Client: A lone proline sits among the strand residues at the site on my target, a DUF7678 domain-containing protein.

The target sequence is: MWHEGTIGIPKGDKYTIAHYWVKAYEEGSEYGINNGRISKLTIKIAGKITANYDRGWDIEPAEDDEATQIAYCILLQNYN

The starting 65-residue minibinder is: MSEHYVIYVKRIGKDYPKKFSDELRKALLKALEEVKEKDSGKERVTYKIDGKEYIYDIYIKKLKQ

Here is the predicted structure of the unmutated complex.
């Protein structure tokens, strides 16, 4: 099932909007993130894809990208 | 289905971490558990790395659609 939405994240004196698209199944599998339910995940900030998983990582959330990491954490908790 | 969250992660300290910390991740997850019960969650986390102190206020509110 596909889920999409936005996550608003304050960063310094400005506000970051992360758009996301997630495809999650009812059960975890080897195709899911960490054997979880999410088989596809995209996070987009300011027109740039900052995370992309499609049965494997194409673009992994960067360790120094706080906004993407926060969004990713929320998506894992909610859908994985 | 669209779901919307307003998440406020305010950094209070002067220092910026070079990477997303496990301490911040744990606090965020705890606040998310509170959202499941009350549609909102609130946590504060303080931690030190290499003598630098990092302080965050976390507020999460789930917007119903």
């Amino acid at each position: 099932m596909w889920h999409e939405g936005t996550i608003g994240i304050p960063k310094g004196d400005k506000y970051t909007i992360a758009h996301y698209w997630v495809k999650a199944y009812e059960e975890g599998s080897e195709y899911g993130i960490n054997n979880g339910r999410i088989s596809k995940l995209t996070i987009k900030i300011a027109g740039k894809i900052t995370a992309n998983y499609d049965r494997g990582w194409d673009i992994e959330p960067a360790e120094d990208d706080e906004a993407t990491q926060i969004a990713y954490c929320i998506l894992l908790q909610n859908y994985n | 289905m669209s779901e919307h969250y307003v998440i406020y992660v305010k950094r209070i300290g002067k220092d910026y971490p070079k990477k997303f910390s496990d301490e911040l991740r744990k606090a965020l997850l705890k606040a998310l558990e509170e959202v499941k019960e009350k549609d909102s969650g609130k946590e504060r986390v303080t931690y030190k790395i290499d003598g630098k102190e990092y302080i965050y206020d976390i507020y999460i509110k789930k917007l119903k659609q």

Consultant: Every structure and binding effect here is computed, not measured. Mutations always refer to the binder, and each mutant is compared with the template, the best design so far.

Client: Would His4Met in the first strand, with Phe20Ile in a loop, be a step backward?

Consultant: The starting design has no reliable placement on the target, so its residues have no assignable contacts. Yes, predicted binding worsens. The mutant is also unplaced, leaving the cause unclear.

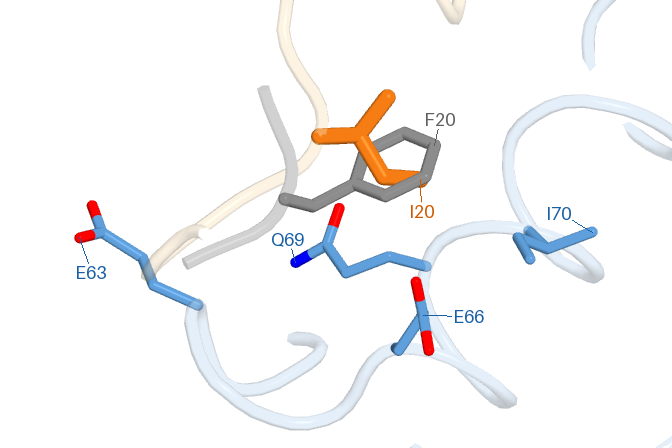
Phe20Ile near target Glu63, Glu66, Gln69 and Ile70, with the old side chain gray, the new one orange and target residues blue. The close-ups each come from a single predicted structure, whose polar contacts are dashed; the text follows the consensus of the predictions, so the two can differ.

Client: Does Val6Leu in the strand, with Lys18Ser in the loop, outperform the template?

Consultant: No, predicted performance is on par, and the pose stays uncertain.

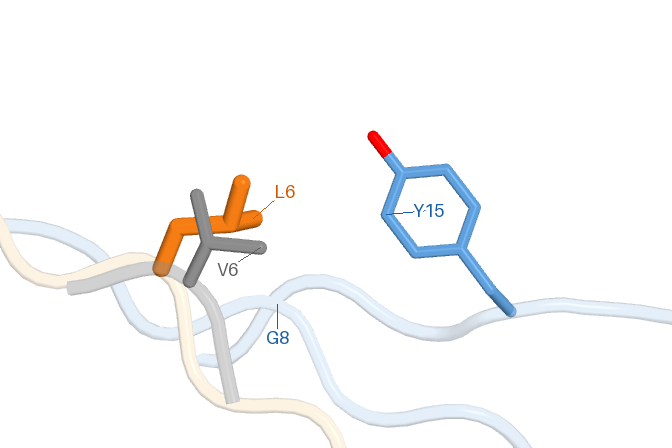
Val6Leu with target Gly8 and Tyr15.

Client: Does the strand mutant Val9Ile retain less affinity?

Consultant: No, it is expected to retain about the same. One extra carbon does not settle the pose.

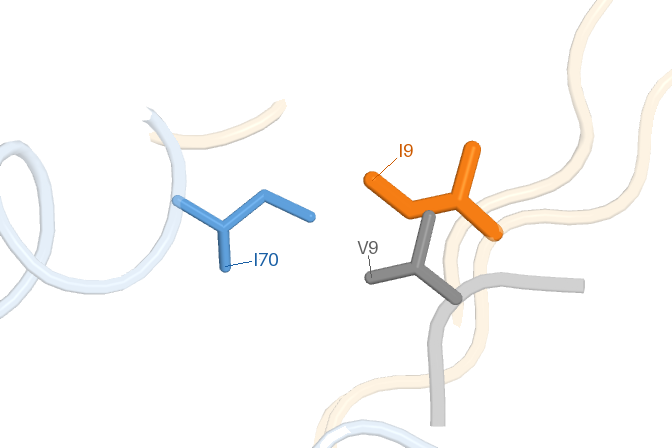
Val9Ile with target Ile70.

Client: Tell me what His4Asn, with Leu24His in the helix, does to affinity.

Consultant: The pair leaves computed affinity essentially unchanged, with no dependable contacts to interpret.

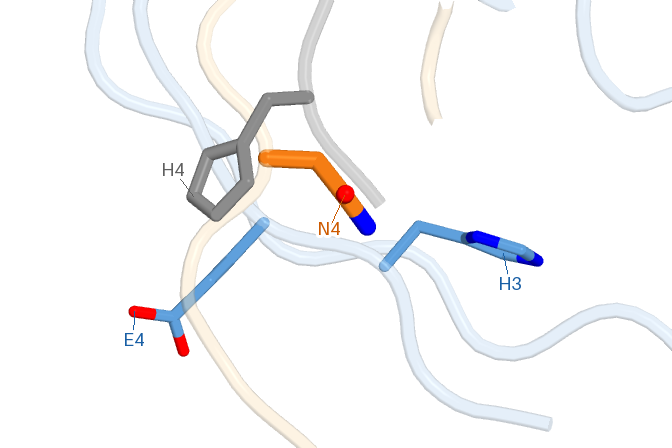
His4Asn with target His3 and Glu4, the old binder overlaid on the new pose.

Client: Do Lys19Arg in the loop and Lys36Asn in the helix improve affinity?

Consultant: No, predicted affinity is steady, and the placement remains unresolved.

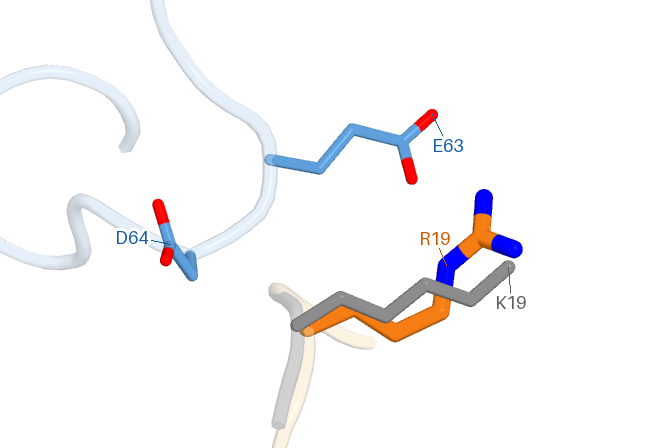
Lys19Arg with target Glu63 and Asp64.

Client: Should Tyr5Asn in the strand, with Phe20Tyr, be avoided?

Consultant: Yes, modelled binding drops. One mutation removes a ring and the other adds a hydroxyl, but no trustworthy pose explains the loss.

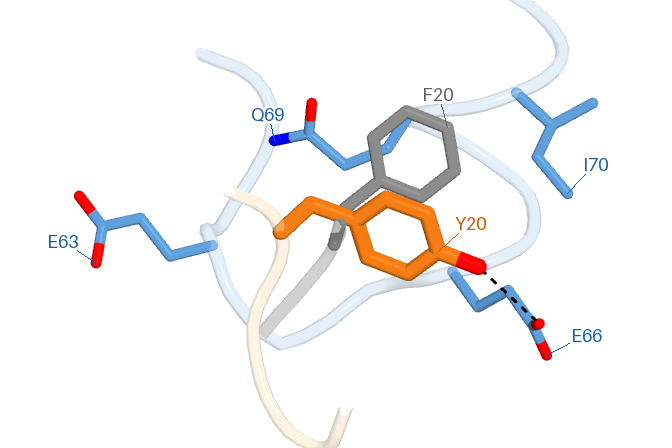
Phe20Tyr with target Glu63, Glu66, Gln69 and Ile70.

Client: Would Tyr8Arg, in the strand, set the binder back?

Consultant: Tyr8 has no established partner. No, this is a large predicted step forward, and it becomes the template. A defined pose appears, with Arg8 against target Pro10. A flexible, charged chain may suit that spot better than a ring, though this contact alone hardly explains so large a gain.

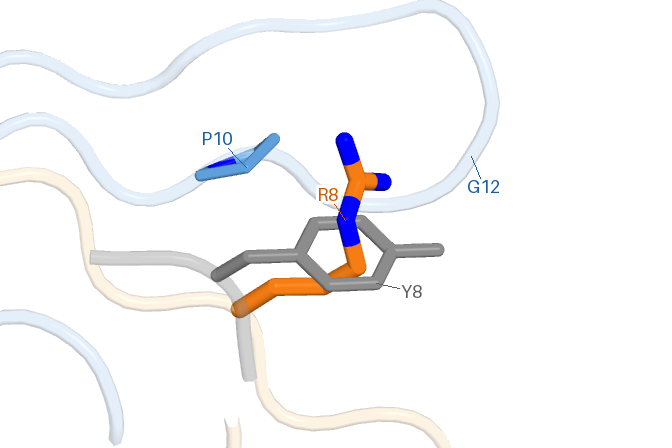
Tyr8Arg with target Pro10 and Gly12.

Client: Is it correct that Tyr5Met with Leu28Val outperforms this template?

Consultant: Tyr5 pairs its backbone with target Thr6 and Gly8, touches Ile7 and Ile74, and hydrogen-bonds to Asn78. The binder's helical Leu28 meets target Ile70 and Cys73. No, the mutant is predicted to underperform badly. It loses its reliable pose, perhaps because both smaller side chains leave hydrophobic surface uncovered.

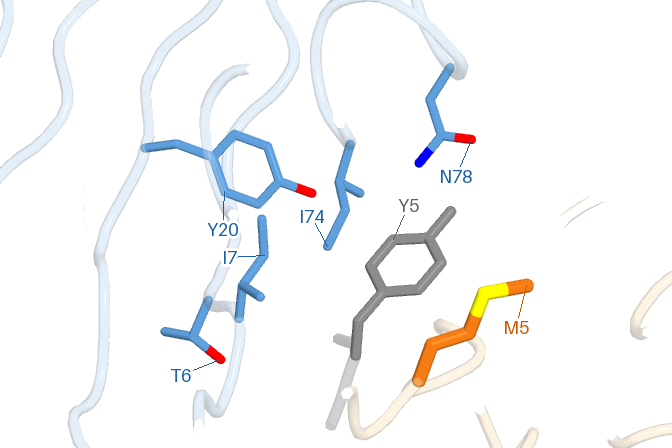
Tyr5Met with target Thr6, Ile7, Tyr20, Ile74 and Asn78.

Client: Does Ile7Val with Leu29Ile retain less affinity?

Consultant: Binder Ile7 lies against target Ile7, Ile70 and Ile74 and pairs with Gly8. Leu29, in the binder's helix, grazes target Cys73 and Gln77. No, the mutant holds more predicted affinity and becomes the template. Val7 keeps those contacts, while Ile29 settles against target Gln77. Binder Glu3, His4 and Val9 gain contacts with target Tyr79, Gly5 and Ile70 respectively, though binder Tyr5 and Arg25 lose some packing. The pair may let strand and helix seat better together.

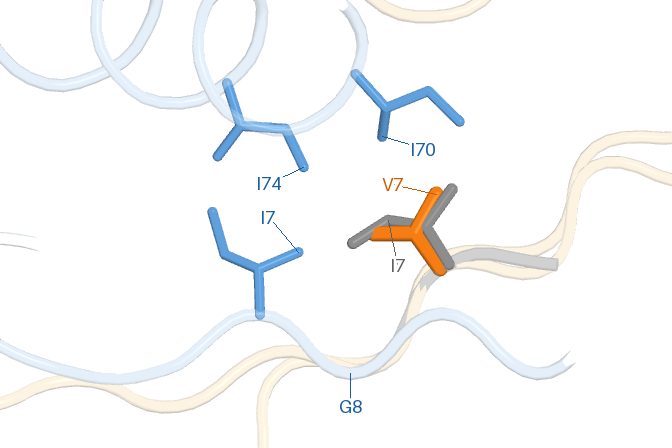
Ile7Val with target Ile7, Gly8, Ile70 and Ile74.

Client: What do His4Phe and Val7Ile do to affinity?

Consultant: His4 touches target Gly5 and hydrogen-bonds to Thr6, while Val7 meets the three target isoleucines. The pair lowers computed affinity sharply. Phe4 contacts target Gly8 and Tyr15 instead, and binder Ile7 keeps only target Ile70, losing its backbone pairing. Phenylalanine cannot replace histidine's hydrogen bonds, which may help unseat the strand.

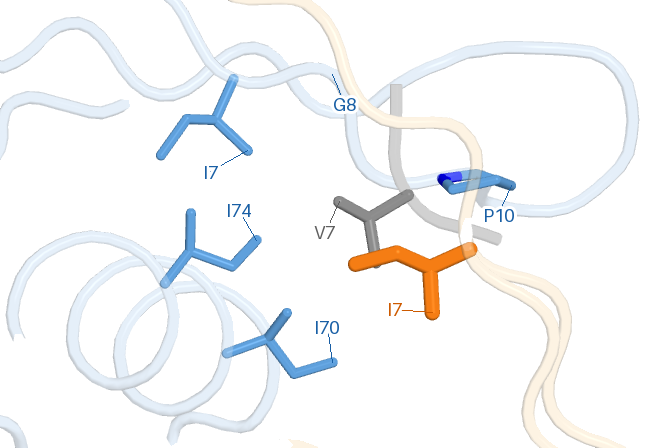
Val7Ile with target Ile7, Gly8, Pro10, Ile70 and Ile74.

Client: Can you tell me whether Val6Asn with Phe20Asn improves affinity?

Consultant: Val6 touches target Pro10. Phe20 rests on target Glu66, Gln69 and Ile70, with a backbone bond to Glu63. No, predicted affinity drops steeply. The pose becomes uncertain, plausibly because small, polar asparagine replaces nonpolar packing at both places.

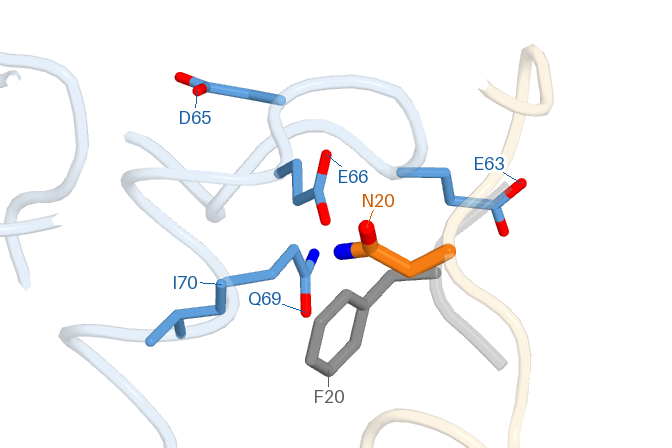
Phe20Asn with target Glu63, Asp65, Glu66, Gln69 and Ile70.

Client: Should I avoid Glu3Ser with Leu24Ala?

Consultant: Glu3, in the strand, makes backbone-mediated bonds with target Glu4, Thr6 and Tyr20 and hydrogen-bonds to Tyr79. Leu24 only brushes target Glu66. Yes, modelled binding falls greatly. Ser3 keeps just the backbone bonds, Ala24 has no lasting contact, and binder Val6 and Val7 lose packing. Leu24 might support the binder's own fold, but the two effects cannot be separated.

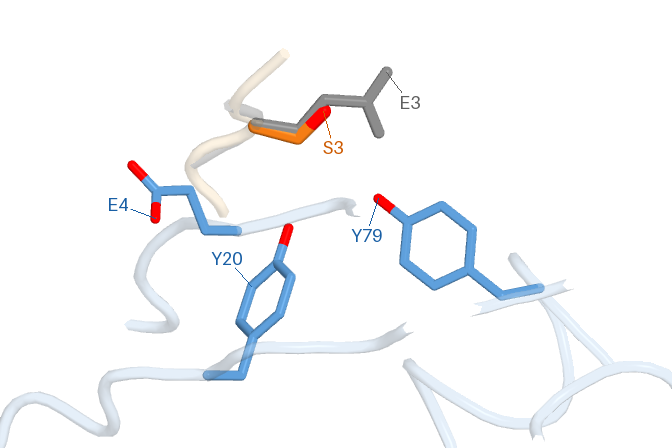
Glu3Ser with target Glu4, Tyr20 and Tyr79.

Client: Would Ser2Asn with Lys19Asn be a step backward?

Consultant: Ser2 opens the strand against target Glu4, and Lys19 touches target Glu63. No, the prediction is more like standing still. Both asparagines keep those partners, suggesting some tolerance for polar replacements.

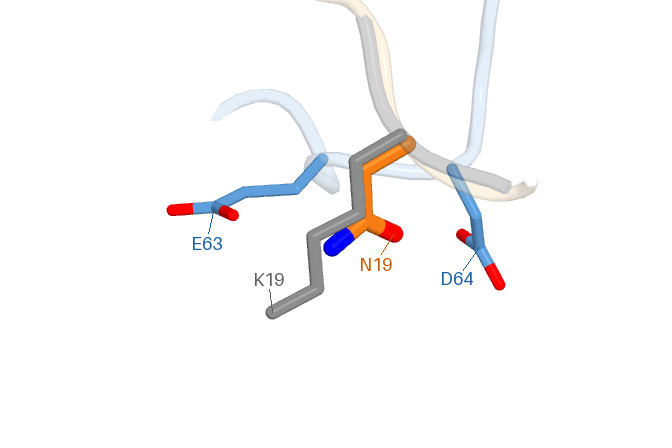
Lys19Asn with target Glu63 and Asp64.

Client: Is it fair to say Glu3His with Arg25Phe outperforms the template?

Consultant: Glu3 helps pair the strands, and helical Arg25 hydrogen-bonds to target Gln69. No, it underperforms by a wide predicted margin. No dependable pose remains, and phenylalanine's inability to supply that hydrogen bond may contribute.

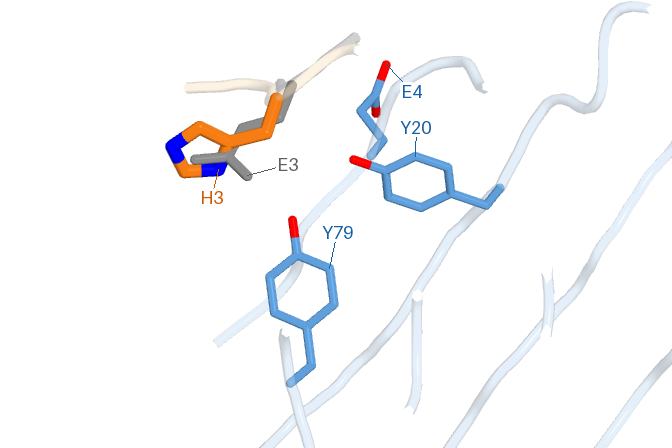
Glu3His with target Glu4, Tyr20 and Tyr79.

Client: Does Val6Glu with Glu33His hold less affinity?

Consultant: Val6 sits on target Pro10, and helical Glu33 skims target Gln77. No, the mutant is predicted to hold more, and becomes the template. Glu6 keeps target Pro10 and adds packing and a hydrogen bond with Tyr15, while His33 stays peripheral. Elsewhere, binder Tyr5 regains target Ile74, binder Val7 loses some packing, and Glu3 releases target Tyr79. Glutamate reaching the Tyr15 hydroxyl is a plausible benefit, though neither mutation is isolated.

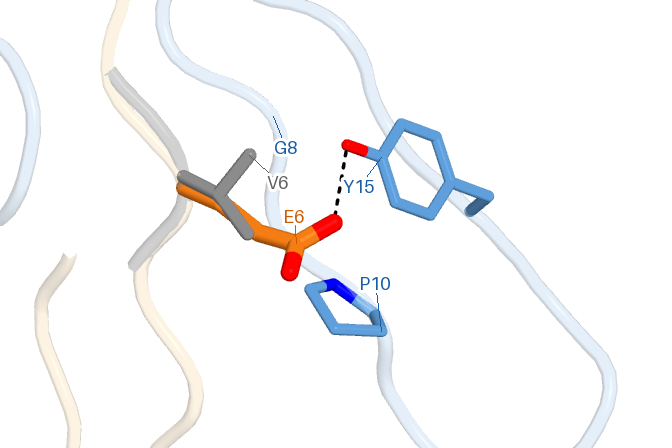
Val6Glu with target Gly8, Pro10 and Tyr15.

Client: Tell me how Tyr5Leu with Arg8Trp affects affinity.

Consultant: Tyr5's side chain meets target Ile7, Ile74 and Asn78, and Arg8 meets target Pro10. The pair lowers expected affinity. Leu5 keeps its backbone pairing and target Ile74 but loses the other two partners, while Trp8 still touches the proline. The missing tyrosine ring and hydroxyl could be responsible, as could the return of an aromatic at position 8.

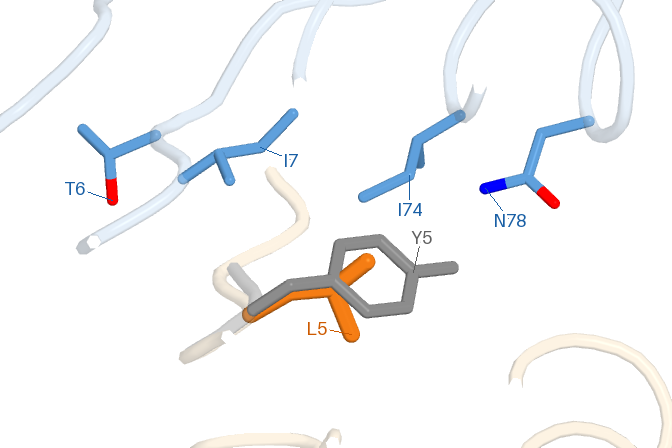
Tyr5Leu with target Thr6, Ile7, Ile74 and Asn78.

Client: Does affinity improve with Arg11Thr and Arg25Glu?

Consultant: Arg11, in the strand, forms a salt bridge with target Glu66, despite lying near the like charge of target Lys11. Arg25 bonds to target Gln69. No, computed affinity drops heavily. Thr11 has no stable partner, Glu25 only grazes target Cys73, and binder Phe20 and Ile29 lose some packing. Removing two positive charges and adding a negative one probably suits this acidic region poorly.

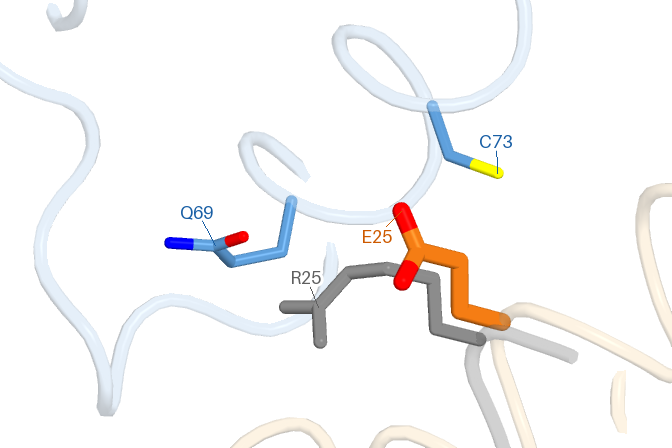
Arg25Glu with target Gln69 and Cys73.

Client: Should Ser2Lys with Arg25Gln be avoided?

Consultant: Ser2 touches target Glu4, and Arg25 holds target Gln69. Yes, predicted binding drops. Lys2 keeps its partner, but Gln25 loses the hydrogen bond and merely brushes target Cys73. Binder Met1, Glu3 and His4 also lose contacts. Glutamine may be too short, or lysine may disturb the strand's end.

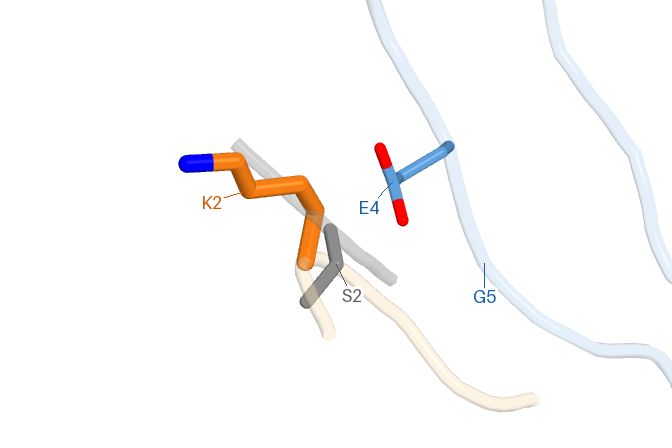
Ser2Lys with target Glu4 and Gly5.

Client: Which design comes out best overall?

Consultant: The one carrying Val6Glu, Ile7Val, Tyr8Arg, Leu29Ile and Glu33His. It has a confidently modelled interface and is predicted to bind far better than the start.

Its sequence is: MSEHYEVRVKRIGKDYPKKFSDELRKALIKALHEVKEKDSGKERVTYKIDGKEYIYDIYIKKLKQ

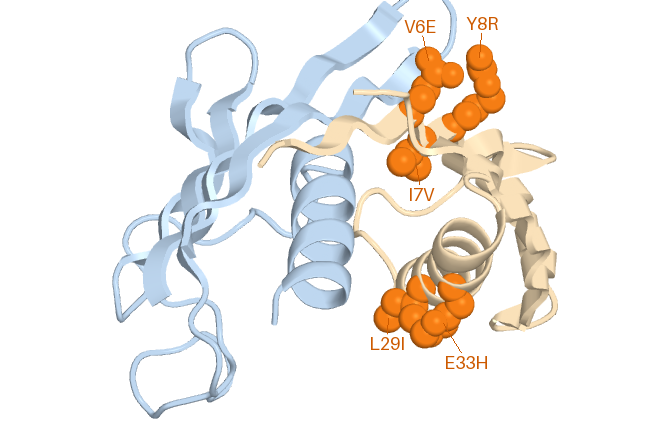
The whole final complex, with the target pale blue, the binder pale orange and side chains that differ from the start as orange spheres.

Client: So what does this target want from a binder?

Consultant: The predictions favor a strand whose backbone pairs with target Glu4, Thr6 and Gly8. Along that binder strand, they favor hydrogen-bonding histidine at 4, tyrosine at 5 to cover isoleucines and reach target Asn78, glutamate at 6 for target Tyr15, and compact valine at 7. Arginine at 8, beside target Pro10, is the only gain traced to a single mutation; the other preferences are inferred from pairs.

Against the target's helical face, they favor hydrophobic packing from binder Phe20, Leu28, Ile29 and Leu32, flanked by long, positive Arg11 and Arg25 reaching target Glu66 and Gln69. Binder positions 2 and 19 appear to tolerate asparagine. The predictions argue against aromatics at 8, smaller side chains at 5, 20 or 28, losing the flanking arginines, and changes that loosen the strand pairing.